Nanobody mutations against a ketosteroid isomerase

The target is ketosteroid isomerase from an unclassified Haladaptatus, possibly a single domain of it: MDSEVVVRAYYDAIDAHDYETFAGLFAPDVVHYRPDRTIEGRDTLVSFMRDDRPNKETSHELSRIAENGGTTVAEGRLLDADGDVLFAFEDDFSLTDGQITEIRTRTR

The starting nanobody, numbered sequentially along its chain, is: EVKLVESGGGLVQPGGSLRLSCAASGSISRILATGWYRQTPGKQRDLVADIDKYGDIKYGDSVKGRFTISRDNTKNTVYLQMNSLKPEDTAVYYCYGLYVGKGRYWGQGTQVTVSS

Backbone model:
Amino acid sequence: MDSEVVVRAYYDAIDAHDYETFAGLFAPDVVHYRPDRTIEGRDTLVSFMRDDRPNKETSHELSRIAENGGTTVAEGRLLDADGDVLFAFEDDFSLTDGQITEIRTRTR
Amino acid sequence: EVKLVESGGGLVQPGGSLRLSCAASGSISRILATGWYRQTPGKQRDLVADIDKYGDIKYGDSVKGRFTISRDNTKNTVYLQMNSLKPEDTAVYYCYGLYVGKGRYWGQGTQVTVSS
């Protein structure tokens, strides 16, 4: 319930370039495990998404958000500015007291 | 930093109505969700109703059609109108708020008792 709104806000904030809201979704010690790297800490994660990600003109098209035994799983596709699919993803979110503490991303 | 204060609980007969209020004060940031859970002794808190930043409202299955959540943004207050109350609605009702940058906060709870 409230985990779903946080997960939706995560993708919406990225797509809207709303990095103030984005930062406010995380615990300070959040960890993001990505296929290519691990990002540790809220400030580092926010800086990466604001400044360093290779394509900022993307949108997330979600097909599913579901709670699974204490994690929240989101599935979807990342689209470029033209609406073409860059890749499909699955993100597993762990939350404590309504803040994200861990994200695990897998791509297909 | 955020303080939530519930009011409006009490004793009511079956078939009666109550209106709960929850006022937020303190260092309030943008809200992600707010609403009501309830708890009976020995059980986990169950969702009664909530409303999120997108305007989506959810109700627990047992209260649909009888309870209505609403919010007054000018007063930082969320309400729960409870109609057609049943003995099984007897519980401690907790207000909650989920805030950007601050996480989840709970009120102290207010007792609702539905009894002849």
């Amino acid at each position: 319930m409230d985990s779903e709104v946080v997960v939706r806000a995560y993708y919406d904030a990225i797509d809207a370039h709303d990095y103030e809201t984005f930062a406010g979704l995380f615990a300070p010690d959040v960890v993001h495990y990505r296929p290519d790297r691990t990002i540790e800490g809220r400030d580092t994660l926010v800086s990466f998404m604001r400044d360093d990600r290779p394509n900022k003109e993307t949108s997330h098209e979600l097909s599913r958000i579901a709670e699974n035994g204490g994690t929240t799983v989101a599935e979807g596709r990342l689209l470029d500015a033209d609406g073409d699919v860059l890749f499909a993803f699955e993100d597993d979110f762990s939350l404590t007291d309504g803040q994200i503490t861990e994200i695990r991303t897998r791509t297909r | 930093e955020v303080k939530l204060v519930e009011s409006g609980g009490g004793l009511v007969q079956p078939g009666g109505s109550l209106r709960l209020s929850c006022a937020a004060s303190g260092s309030i940031s943008r809200i992600l969700a707010t609403g009501w859970y309830r708890q009976t002794p020995g059980k986990q808190r169950d969702l009664v109703a909530d409303i999120d930043k997108y305007g989506d409202i959810k109700y627990g299955d047992s209260v649909k059609g009888r309870f209505t959540i609403s919010r007054d943004n000018t007063k930082n207050t969320v309400y729960l109108q409870m109609n057609s109350l049943k003995p099984e609605d007897t519980a401690v009702y907790y207000c909650y708020g989920l805030y950007v940058g601050k996480g989840r906060y709970w009120g102290q709870g207010t007792q609702v008792t539905v009894s002849s």

All structures and binding outcomes here are computer predictions, not measurements.

1. Problem: What happens if the binder takes L to W at position 32, A to L at position 33 and R to K at position 104? Solution: Predicted affinity decreases sharply, with no reliable pose. In the starting design, CDR1's L32 rests on target L25, A33 grazes target V5, and CDR3's R104 forms a salt bridge with target D2. Crowding in CDR1 is plausible, but no mutation is isolated.

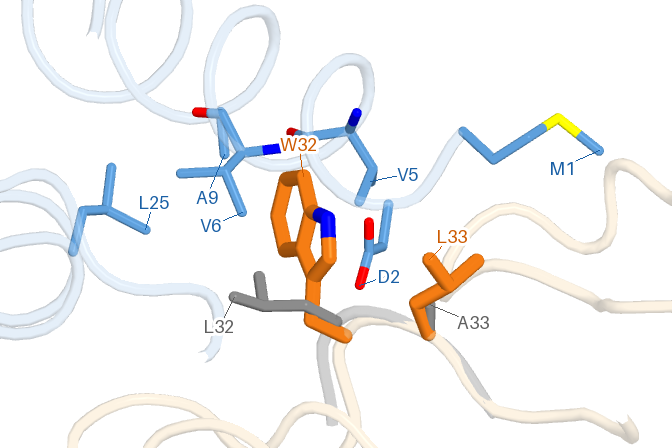
L to W at position 32 and A to L at position 33 are overlaid on the earlier pose near target V5, V6 and L25, with old side chains gray, new ones orange and target residues blue. Only one of the repeated predictions is pictured each time, with dashes for its possible hydrogen bonds; some don't hold up in repeat predictions, and the text doesn't count them.

2. Problem: What about L to R at position 32, D to Y at position 56 and R to K at position 104? Solution: Again predicted affinity decreases steeply and no dependable pose emerges. The mutant puts charge where leucine met hydrophobic target L25 and removes the acid that paired with target R8. Either could hurt, as could the lysine.

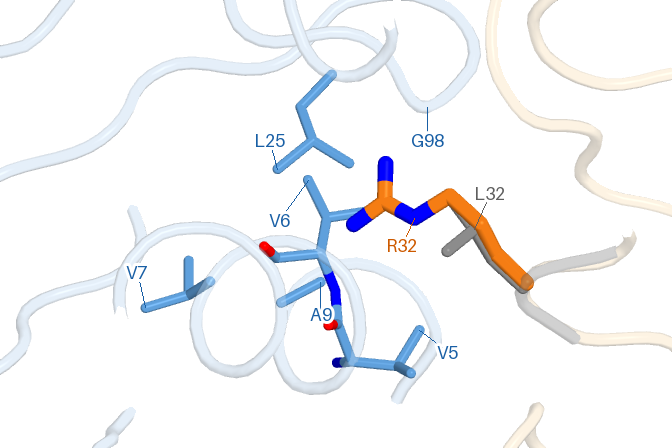
L to R at position 32 is overlaid on the earlier pose near target V6, A9 and L25.

3. Problem: How does L to F at position 98 fare alone? Solution: It brings a large decrease in predicted affinity. The ring lies against target D2, V5 and V6, whereas leucine touched target G98. Binder Y54 loses its packing on target V5 and R8, and binder G101 its backbone hydrogen bond to target G24, suggesting a disturbed fit across the interface.

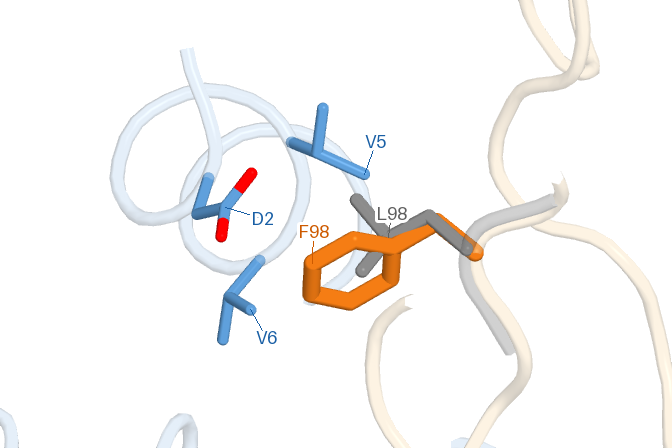
L to F at position 98 is shown by target D2, V5 and V6, with the old binder overlaid on the new pose.

4. Problem: Does D to T at position 50, in CDR2, matter? Solution: Predicted affinity increases, and this mutant becomes the working design. Neither residue touches the target consistently, so contacts do not explain the gain.

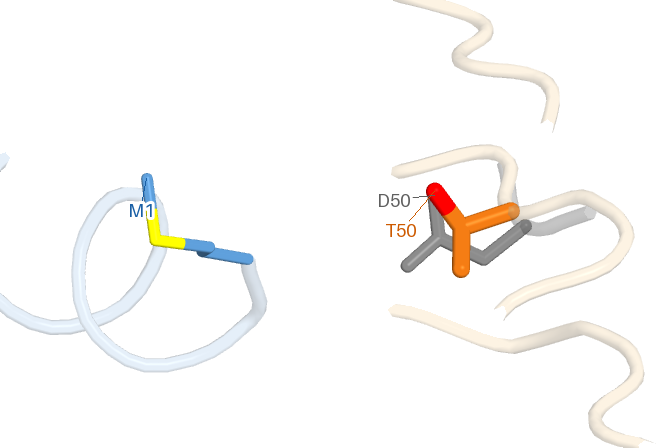
D to T at position 50 is shown with target M1.

5. Problem: What follows from K to I at position 53, L to W at position 98 and R to Y at position 104? Solution: Predicted affinity increases, and all three join the working design. Binder W98 packs against target V6, L25 and G98 and hydrogen-bonds to the G98 backbone. Binder Y104 gives up arginine's salt bridge but lies across target M1, D2, D97 and G98, hydrogen-bonding to the first two. Binder I53, like the lysine, only brushes target V5. Rings that both pack and hydrogen-bond seem to suit this partly polar patch, though the credit cannot be divided.

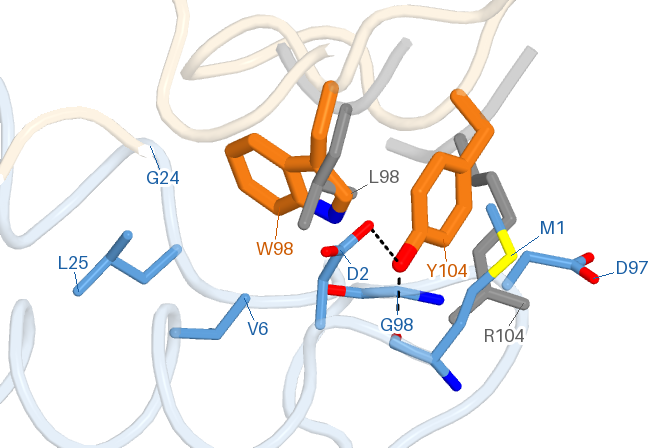
L to W at position 98 and R to Y at position 104 are shown among target M1, D2, V6, L25, D97 and G98.

6. Problem: What does G to H at position 101 do? Solution: Predicted affinity decreases greatly, leaving no trustworthy pose. This CDR3 glycine makes a backbone-to-backbone hydrogen bond with target G24. Such a close approach may need glycine's small size or conformational freedom.

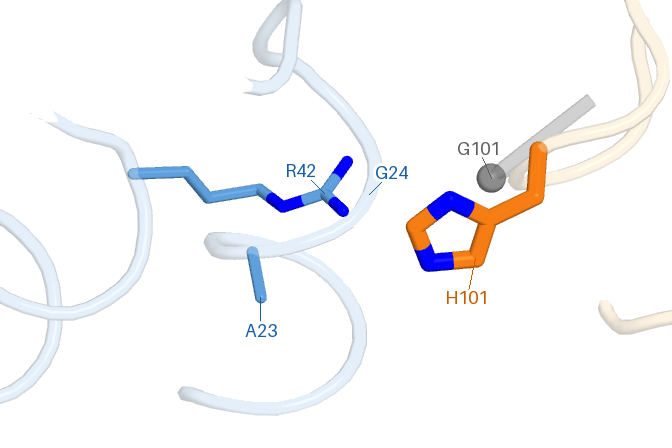
G to H at position 101 is shown near target A23, G24 and R42.

7. Problem: How do R to K at position 30, T to M at position 34 and D to N at position 52 combine? Solution: Predicted affinity decreases. Binder R30 had a salt bridge to target D18 and a hydrogen bond to T21, while K30 merely skims target E20. Binder N52 keeps the contact with target V5, and position 34 has no steady contact either way. The lost bonds may matter, but lysine alone cannot be blamed.

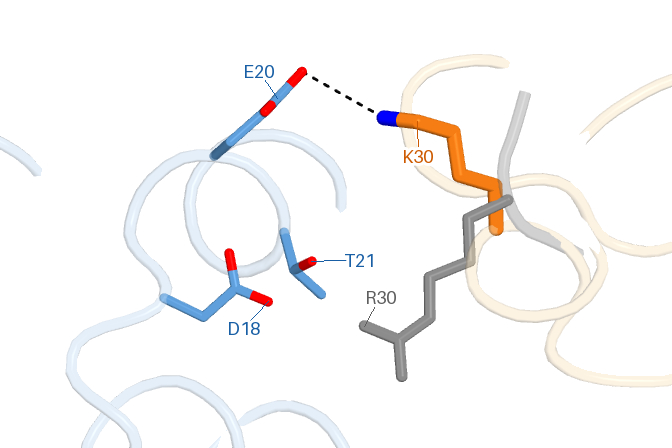
R to K at position 30 is shown beside target D18, E20 and T21.

8. Problem: What comes of A to R at position 33, Y to F at position 96 and V to G at position 100? Solution: The decrease in predicted affinity is large, and the pose moves. Binder R33 gains a salt bridge to target D2, but F96 loses tyrosine's hold on target M1 and D2, and G100 loses valine's packing on target T21 and G24. One new charge pair apparently cannot compensate.

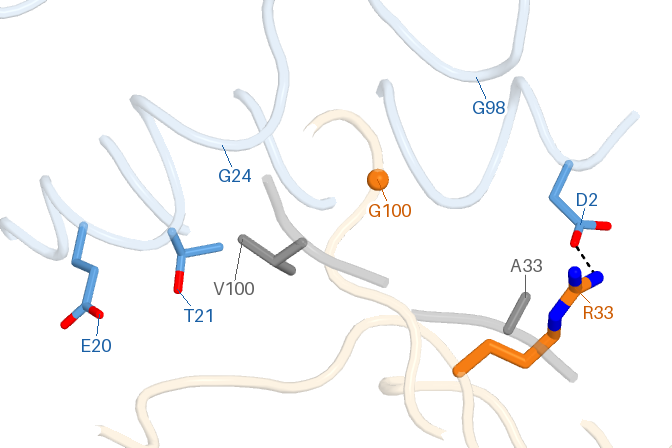
V to G at position 100 and A to R at position 33 are shown with target D2, T21 and G24.

9. Problem: What is the effect of I to R at position 53? Solution: Predicted affinity decreases drastically, without a credible pose. Isoleucine hardly touches target V5, so its contacts offer no explanation. Nor does charge alone, since the starting design has lysine here.

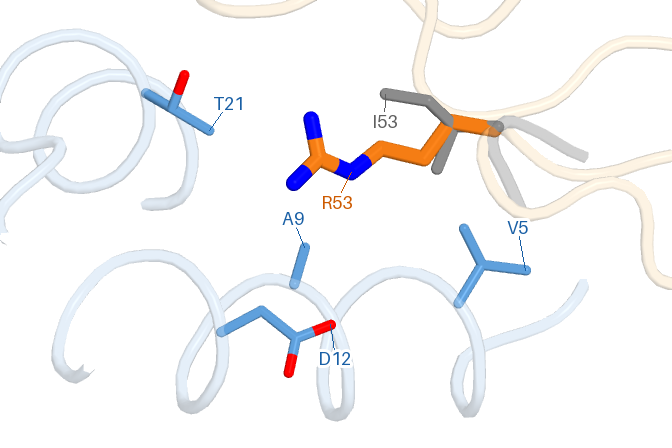
I to R at position 53 is shown near target V5, A9 and D12.

10. Problem: And D to K at position 56? Solution: Predicted affinity is essentially unchanged, so the working design stays. Binder D56 has no stable contact at this stage, while K56 pairs with target E4 and binder K58 with target D2. Binder A33 and Y96 lose their contacts with D2, perhaps cancelling the benefit.

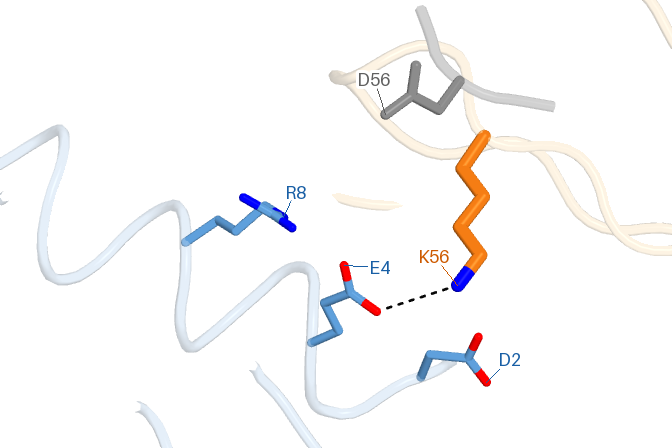
D to K at position 56 is shown with target D2, E4 and R8.

11. Problem: What if D to K at position 56 comes with R to K at position 30 and D to N at position 52? Solution: Predicted affinity holds about level, and none is kept. This time binder K30 retains both of arginine's bonds, to target D18 and T21, so lysine can serve here. Binder N52 still meets target V5, and K56 again pairs with target E4.

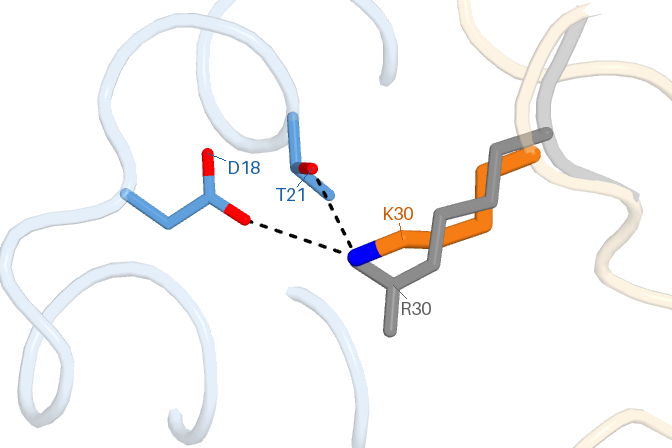
R to K at position 30 is shown with target D18 and T21.

12. Problem: How does the binder take L to Y at position 32, Y to D at position 54 and Y to W at position 96? Solution: Predicted affinity decreases severely, and no pose is convincing. Binder Y54 had packed on target V5, R8 and D12 and hydrogen-bonded to D12 and the A9 backbone. Aspartate removes the ring and could repel D12, while the larger residues at 32 and 96 may crowd the interface.

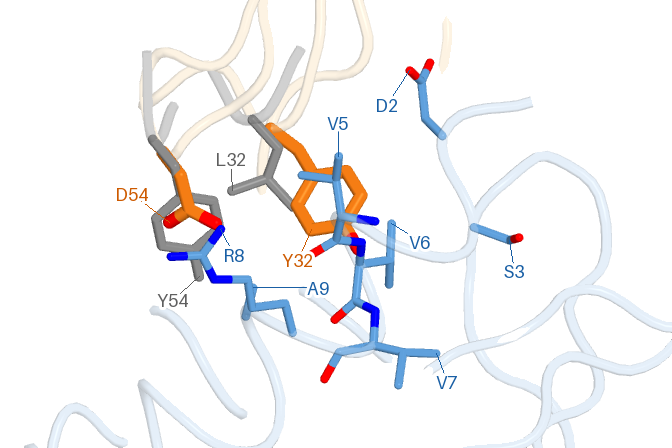
L to Y at position 32 and Y to D at position 54 are overlaid on the earlier pose near target V5, V6, R8 and A9.

13. Problem: Where do Y to F at position 96, W to F at position 98 and Y to K at position 104 lead? Solution: They give a steep decrease in predicted affinity and a displaced pose. Binder F96 loses steady contact, F98 again settles on target D2, V5 and V6, and K104 makes only a salt bridge to target D2. Phenylalanine's side chain cannot hydrogen-bond as tyrosine's and tryptophan's can, which may contribute.

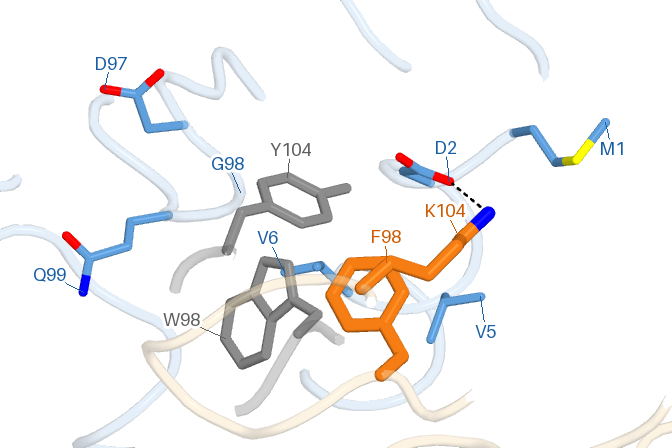
W to F at position 98 and Y to K at position 104 are shown among target M1, D2, V5, V6 and G98.

14. Problem: What does Y to S at position 104 do by itself? Solution: Predicted affinity decreases by a wide margin. Serine scarcely reaches target D97, losing the packing and hydrogen bonds at target M1 and D2. A hydroxyl apparently does little without the ring's reach and surface.

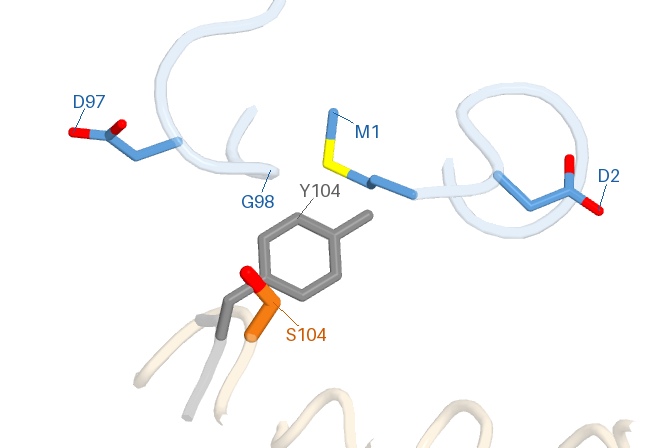
Y to S at position 104 is shown with target M1, D2, D97 and G98.

15. Problem: What about Y to H at position 54, Y to I at position 96 and G to L at position 101? Solution: Predicted affinity decreases heavily, with no reliable pose. All three original residues hydrogen-bonded to the target: Y54 to A9 and D12, Y96 to D2, and G101 to G24. Replacing the glycine might suffice, as in mutant 6, so this says little about the others.

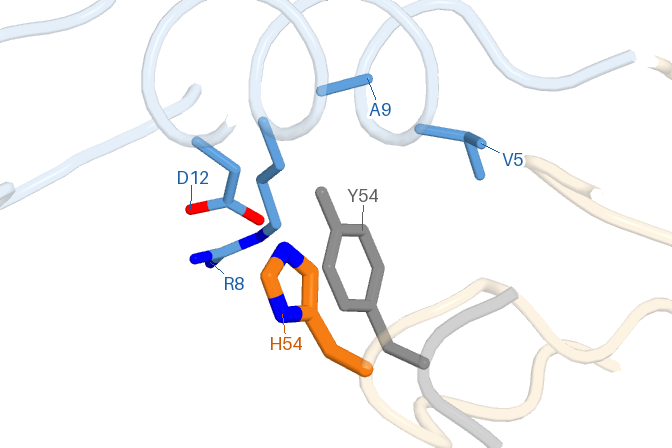
Y to H at position 54 is shown beside target V5, R8, A9 and D12.

16. Problem: What results from D to Y at position 56, W to S at position 98 and Y to R at position 104? Solution: A large decrease in predicted affinity accompanies a changed pose. Binder S98 and R104 contact just target D2, Y56 finds no lasting partner, and binder D52 ends up near the like-charged target D12. Losing the two broad CDR3 rings is a likely cause.

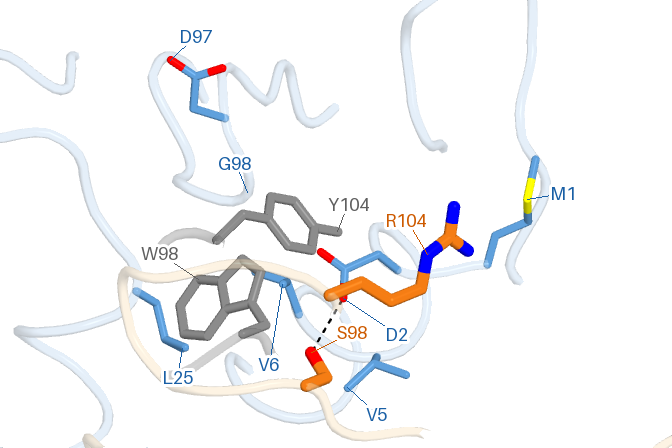
W to S at position 98 and Y to R at position 104 are shown among target D2, V6, L25, D97 and G98.

17. Problem: How do R to K at position 30, T to D at position 50 and D to N at position 52 fare? Solution: Predicted affinity increases, and this becomes the working design. Binder K30 keeps the salt bridge to target D18 but not the bond to T21, D50 just brushes target M1, and N52 stays on target V5. Binder K58 gains a salt bridge to target D2, and A33 and W98 pack on target M1. These contacts do not explain the gain, since mutant 11 gains them too, and restoring D50 undoes an earlier improvement.

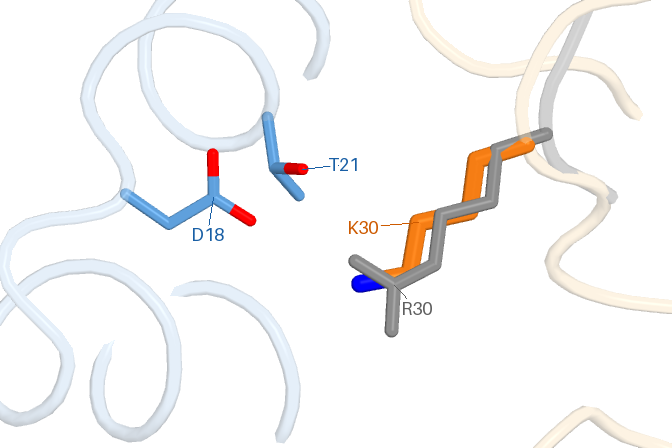
R to K at position 30 is shown next to target D18 and T21.

Mutant 17 is the best overall, with a confidently modelled interface and far higher predicted affinity than the start, from which it differs at K30, N52, I53, W98 and Y104: EVKLVESGGGLVQPGGSLRLSCAASGSISKILATGWYRQTPGKQRDLVADINIYGDIKYGDSVKGRFTISRDNTKNTVYLQMNSLKPEDTAVYYCYGWYVGKGYYWGQGTQVTVSS

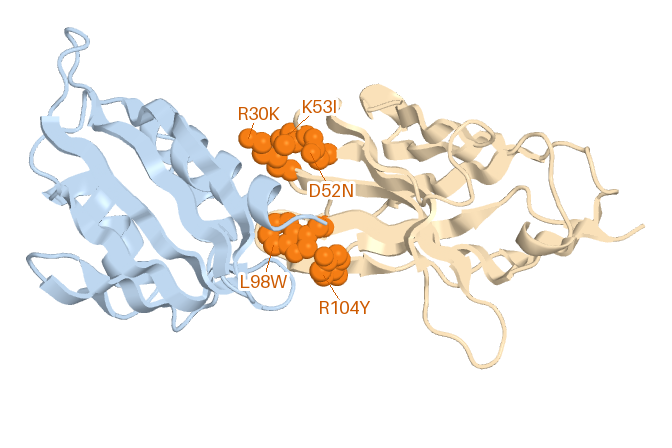
The final complex shows the target in pale blue, the binder in pale orange and side chains that differ from the start as orange spheres.

What does this target want from a binder? The predictions favor large aromatics that can hydrogen-bond: Y54 against target R8, A9 and D12, W98 against target M1, G98 and Q99, and Y104 against target M1 and D97. They favor glycine at 101, backbone to backbone with target G24. Binder L32 and V100 supply modest hydrophobic packing, on target V6 and A9 and on target T21 and G24 respectively, though neither is tested alone. A positive residue at 30 pairs with target D18, while position 56 accepts either charge. The predictions argue against phenylalanine at 98, serine at 104, arginine at 53 and bulk at 101. Mutants that enlarge 32 or 33, or replace Y54 or Y96, also fare poorly, but only ever in combination with other mutations.